# Substitutions in a minibinder against a polymerase beta nucleotidyltransferase domain-containing protein

The starting design is a helical minibinder of 63 residues. It lays its first two helices against a mostly helical patch of its target, a polymerase beta nucleotidyltransferase domain-containing protein from Gammaproteobacteria.

Target sequence: MSATVSQQLAKFLTADPGVRLAILFGSAAGKEPLRVDSDVDIAVARAGPLGAADKLALMDALAGITGRPVDVVDLLTAGEPLRGEILTKGHRLVVRDKALLARLMSRHMCDVADFLPIRNRILEQRRRQANLPQIASTTRNPK

Starting design: MSKETEEFERHYDKSLEFAEKQGKEEAIKIIKMQIELIEEDMKDKIFRENWLRVLKRVLKELQ

Backbone model:
Amino acid sequence: MSATVSQQLAKFLTADPGVRLAILFGSAAGKEPLRVDSDVDIAVARAGPLGAADKLALMDALAGITGRPVDVVDLLTAGEPLRGEILTKGHRLVVRDKALLARLMSRHMCDVADFLPIRNRILEQRRRQANLPQIASTTRNPK
Amino acid sequence: MSKETEEFERHYDKSLEFAEKQGKEEAIKIIKMQIELIEEDMKDKIFRENWLRVLKRVLKELQ
């Protein structure tokens, strides 16, 4: 996505004092041109969870800037692996709260450390079996 | 022991475990990003000092 559009997104989001963090992620954060049918993905953190009205207002305003549909993700509630992608590969638009960003990176590392071996094994087994409910039941590896 | 102290100790342990599972280079990358962010944060000196102590110790262990 062009640097000019990225700068306009950052300017708009910075003008909203309730936005603590805003990060562009997905294909729009890469160097390659976006496909004509691709949405723009932006993660946003406010003081608390994003309500439906907040998301819709952001999506409408940001779509006006990008000329494309914009998907808004609540960074405070995003799970893995999406959170890791946002935090480590995303393009930062607004970093009003540096301590929060560092704490989210800690949460990413902790959650991956706690769940990765057990979660991957469960997902692989379920793909082979092809039948089933989502179950988030884990214990850590023995130490 | 306070909740903040437990979070710092948990982060130390989990960062090392993350490095074993995802590789030292990925862990070092994240720890360095955290150090940069926290060094620039001027809001709470005690929180900043405590967090930097833990992060720098993790970095030393991984390098």

The binder's helix 1 follows the target from S106 to P117, with a salt bridge from binder K14 to target D114. Helix 2 covers the target's T88 and the stretch from K98 to M109, mostly with nonpolar side chains, among which binder Q34 makes hydrogen bonds.

All structures and outcomes here come from computing and comparing predicted interfaces, not from measurement. Each variant is made from and ranked against the parent sequence, meaning the best design so far. Substitutions are always in the binder.

1. What does E17→K/F18→Y/M33→I do, given that E17 lies near the like charge of target D114, F18 rests on target M109 and V112, and M33 meets target T88 and M105? The variant ranks far lower and is dropped. It cannot be placed reliably on the target. A hydroxyl at 18 or a branched side chain at 33 may fit the nonpolar surface poorly, but the effects cannot be separated.

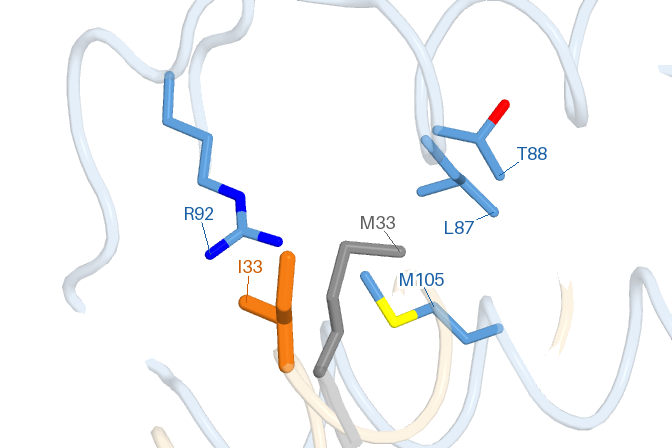
M33→I near target L87, T88, R92 and M105, with the old side chain gray, the new one orange and target residues blue. Throughout, dashed lines are the polar contacts of just the one model drawn; the text counts only contacts that most of the models share.

2. Binder H11, in helix 1, lies against target S106 and hydrogen-bonds to it. How does H11→N fare? It ranks far lower. N11 has no lasting contact, and the binder shifts, gaining a salt bridge from its D44 to target R103 while its I30 and I31 leave target M109. Asparagine can also hydrogen-bond, so the missing feature may be the bulk and reach of a ring.

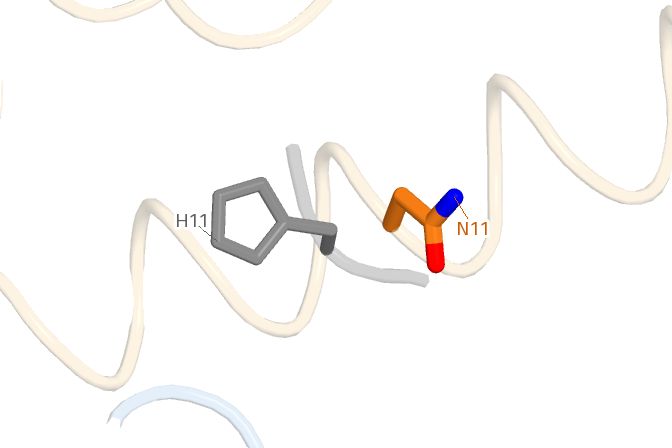
H11→N, with no target residue close enough to be drawn.

3. In helix 2, I31 touches target M109, Q34 hydrogen-bonds to target S106 and the A102 backbone, and E40 leans on target K98. What follows from I31→W/Q34→W/E40→V? The ranking is far lower, and no dependable binding arrangement emerges. Two tryptophans probably overfill a closely fitted surface.

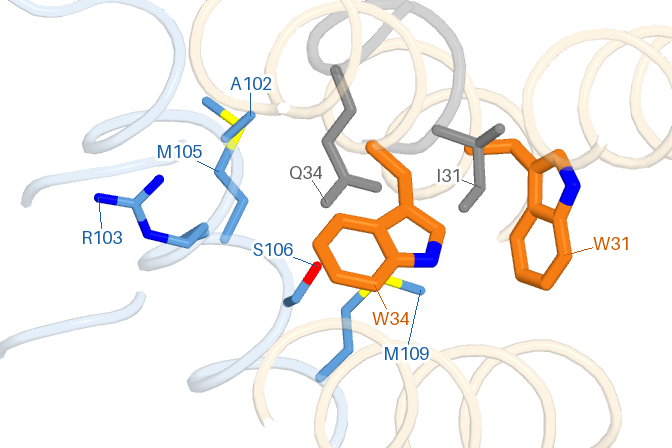
Q34→W and I31→W with target A102, R103, M105, S106 and M109.

4. What about H11→F/Q22→K/I38→L, where H11 bonds to target S106, Q22 touches target V112 and L116, and I38 touches target A102? This variant ranks higher and becomes the parent sequence. F11 lies against target S106 and M109, K22 keeps only target V112, and L38 spans target A99 and A102. Binder E17 is no longer close to target D114, and binder Q34 loses its bond to the target's A102 backbone. Broader nonpolar packing plausibly outweighs the lost hydrogen bonds, though no single substitution can take the credit.

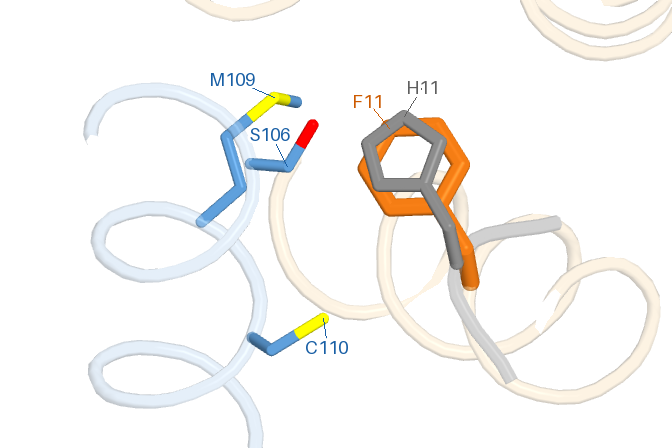
H11→F with target S106, M109 and C110.

5. Binder I30 sits on target T88 and M109, binder M33 sits on target T88 and M105, and D41, in the loop after helix 2, grazes target K98 and A99. Where does I30→L/M33→Y/D41→Y rank? Far lower, so the parent sequence stays. The prediction finds no convincing placement. Either tyrosine could be too large for its site, but this variant does not show which substitution matters.

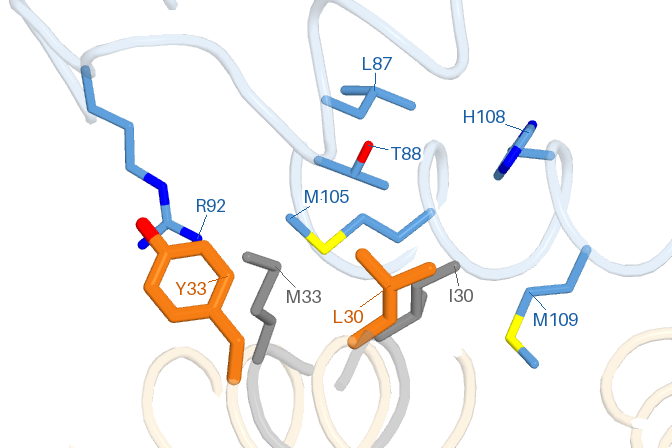
M33→Y and I30→L with target L87, T88, R92, M105, H108 and M109.

6. How does R10→Y/K14→W/L37→Q compare? In the parent sequence, R10 and K14 form salt bridges with target D114, and L37 nestles among target K98, L101, A102 and M105. The variant ranks far lower, with its position on the target unresolved. Removing both positive partners of the aspartate and putting an amide in a nonpolar site could each contribute.

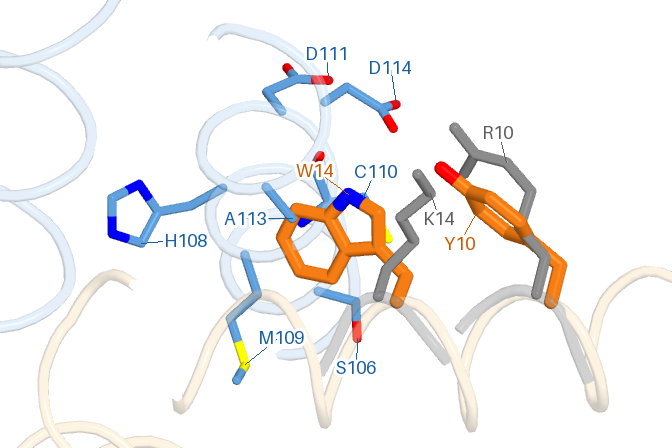
K14→W and R10→Y with target residues including M109, C110, A113 and D114.

7. What does I30→L do alone, at the helix 2 position touching target T88 and M109? The ranking is essentially unchanged, and the substitution is not carried forward. L30 keeps those partners and adds target M105 and H108, while binder M33 loses target T88. The site seems to accept either aliphatic shape, with packing redistributed to no net benefit.

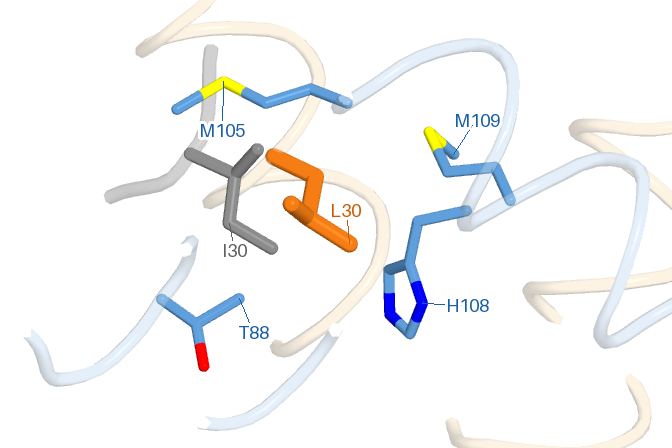
I30→L with target T88, M105, H108 and M109.

8. And D41→Y alone, where the loop aspartate only brushes target K98 and A99? It ranks far lower and yields no trustworthy placement. This substitution would be enough to account for variant 5. Such light contacts do not explain so large a drop, though the aspartate may shape the loop or complement the target's nearby positive charge, or the ring may lack room.

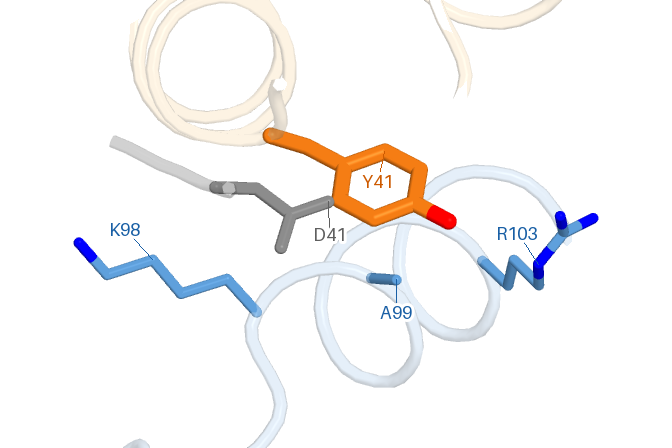
D41→Y with target K98, A99 and R103.

9. Binder Q34 now fits against target A102, M105 and S106, hydrogen-bonding to the serine's side chain and backbone. What is the effect of Q34→W alone? The variant ranks far lower, and no reliable complex is predicted. Tryptophan probably cannot fit this space or reproduce the amide's bonds, which could also explain variant 3.

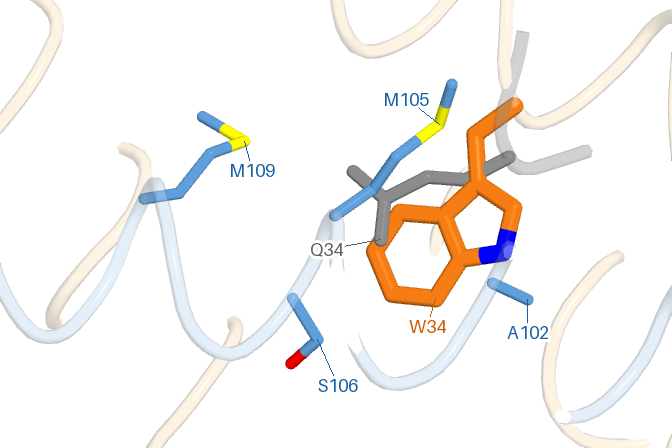
Q34→W with target A102, M105, S106 and M109.

10. What happens with S15→I, at a helix 1 serine that just reaches target M109? The design ranks lower. I15 makes no more contact than serine, and the binder shifts: its F11 leaves target M109 and its K14 leaves target A113, although its W51 gains a hydrogen bond to target S106. The larger, branched side chain may disturb how helix 1 sits.

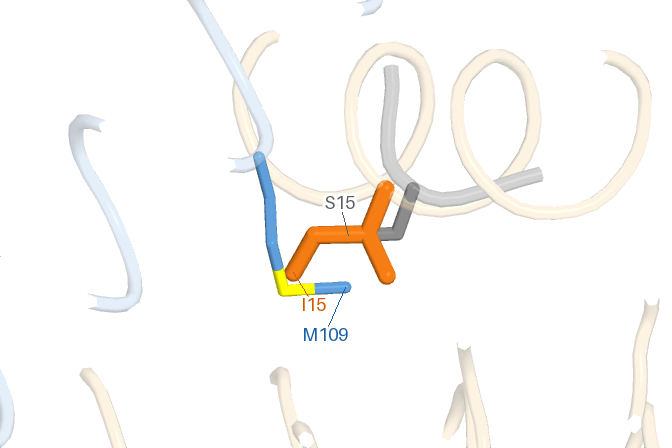
S15→I with target M109.

11. How does S15→P fare at the same position, on the fringe of target M109? It ranks far lower. P15 has no persistent contact, and in the shifted complex binder F11 loses target S106 and M109, while binder E17 approaches the like charge of target D114. Proline lacks the backbone NH needed for helical hydrogen bonding, so it probably distorts helix 1.

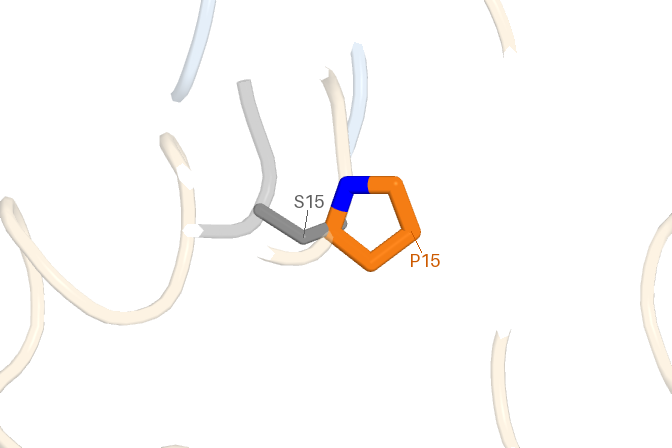
S15→P, with no target residue near enough to show.

12. In helix 2, E26 and A27 lightly touch target T88 and M109 respectively, and L38 covers target A99 and A102. What comes of E26→N/A27→G/L38→A? The result ranks far lower, without a credible docked arrangement. Glycine may loosen the helix and alanine may leave a gap at 38, but neither is tested alone.

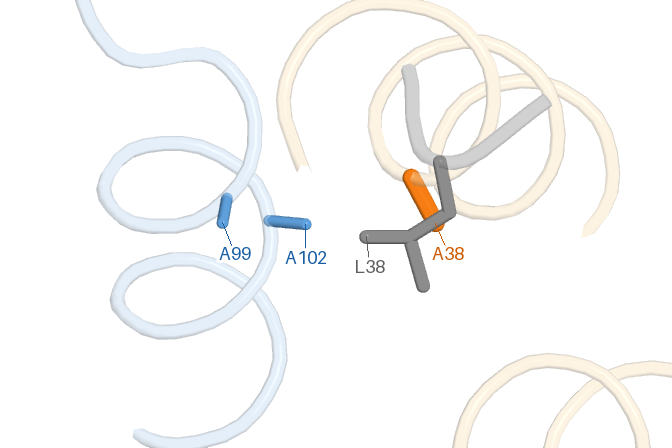
L38→A with target A99 and A102.

13. Does M42→K, at a loop position with no stable target contact, change the ranking? The variant ranks higher and becomes the parent sequence. K42 makes no stable contact either, so the contacts do not explain the gain. Lysine may simply suit an exposed loop better than nonpolar methionine does.

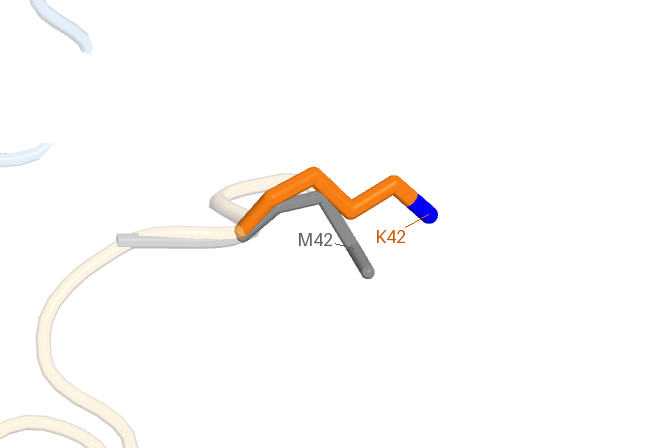
M42→K, with no target residue within drawing range.

14. Binder W51 reaches from helix 3 to target A102 and R103. What does W51→T do? It ranks lower and is set aside. T51 loses those contacts and the binder shifts, with its K14 no longer packed against target D114, although its Q34 regains a bond to the target's A102 backbone. Threonine is probably too short to span the distance from helix 3.

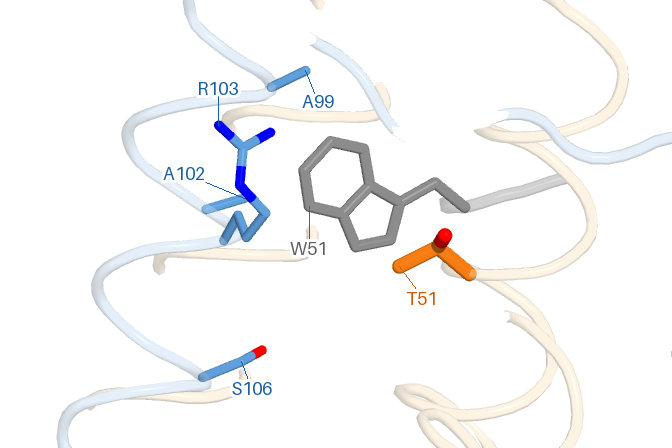
W51→T with target A99, A102, R103 and S106.

15. Where does E9→D rank, given that this helix 1 glutamate has no regular partner on the target? It comes out about level with the parent sequence, which is retained. D9 also stays clear of the target, while binder F18 gains target H108 and binder K14 loses its packing against target D114. Keeping the same charge away from the interface seems to matter little.

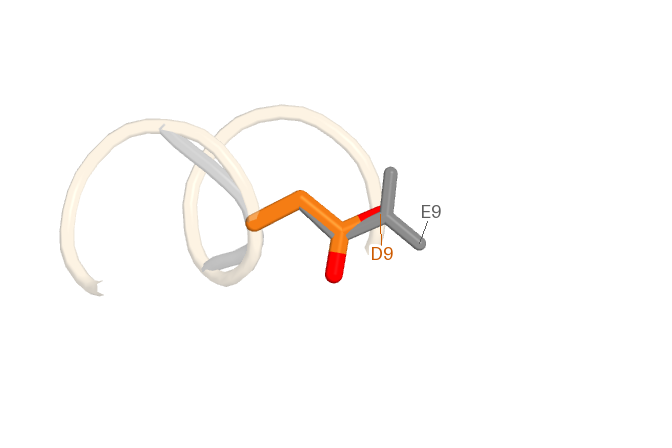
E9→D, with no target residue close enough to appear.

16. In helix 1, E6 has no lasting target contact, R10 pairs with target D114, and F11 rests on target S106 and M109. How does E6→Y/R10→S/F11→Y compare? It ranks lower. Y6 and S10 make no steady contact, whereas Y11 keeps the phenylalanine's partners and adds target C110. Binder E4 gains a salt bridge to target R103, and binder Q34 bonds to the target's A102 backbone. Losing the R10 salt bridge may outweigh these gains, though either tyrosine could also carry a cost.

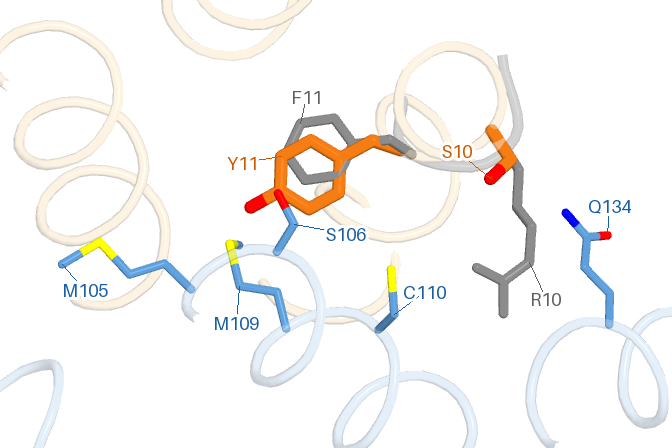
F11→Y and R10→S with target M105, S106, M109, C110 and Q134.

17. What results from E9→L/R10→K/L37→F, when E9 is free of the target, R10 pairs with target D114, and L37 sits among target K98, L101, A102 and M105? The variant ranks far lower. The binder shifts, and neither L9 nor K10 holds a contact. F37 keeps target K98 and L101 but trades A102 and M105 for R92 and V95. The ring may be too large for the leucine's site, and lysine may not reach as arginine does, but neither effect is isolated.

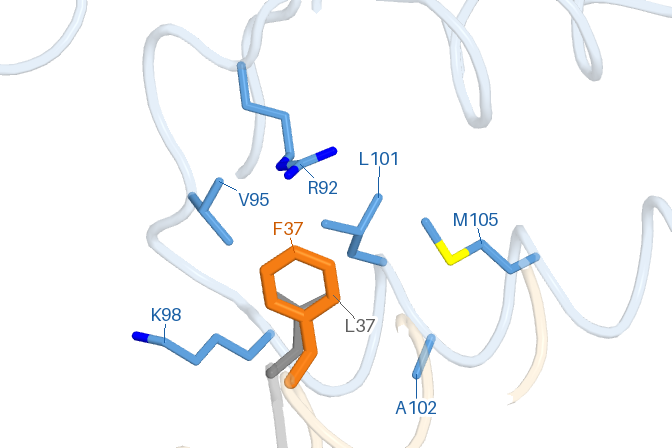
L37→F with target R92, V95, K98, L101, A102 and M105.

The best design overall is variant 13, which carries H11→F/Q22→K/I38→L/M42→K. It ranks higher than the starting design, and its interface is predicted with confidence.

Final design: MSKETEEFERFYDKSLEFAEKKGKEEAIKIIKMQIELLEEDKKDKIFRENWLRVLKRVLKELQ

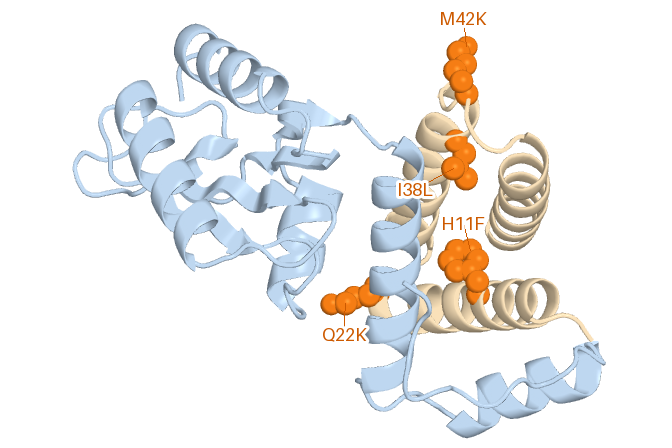
The final complex, with the target pale blue, the binder pale orange and the side chains that differ from the start as orange spheres.

Against this target, the predictions favor a closely fitted nonpolar face over the target's A102, M105, M109 and V112. On the binder's helix 1, aromatic F11 and F18 supply it. Helix 2 uses medium-sized nonpolar side chains: isoleucine or leucine at 30, along with I31, M33, L37 and L38. Helix 3 adds the long reach of W51.

The favored polar contacts are a glutamine at binder position 34, hydrogen-bonded to target S106, and positive side chains at binder positions 10 and 14, arginine and lysine, paired with target D114. In the binder's loop, the predictions prefer aspartate to tyrosine at 41 and lysine to methionine at 42.

Single substitutions in the binder argue against bulky aromatics at 34 or 41, short polar replacements for the rings at 11 and 51, and isoleucine or proline in place of S15. Less certainly, because the evidence comes from combined substitutions, the predictions also disfavor removing the salt bridges to target D114, making binder L37 polar or aromatic, and shrinking binder L38.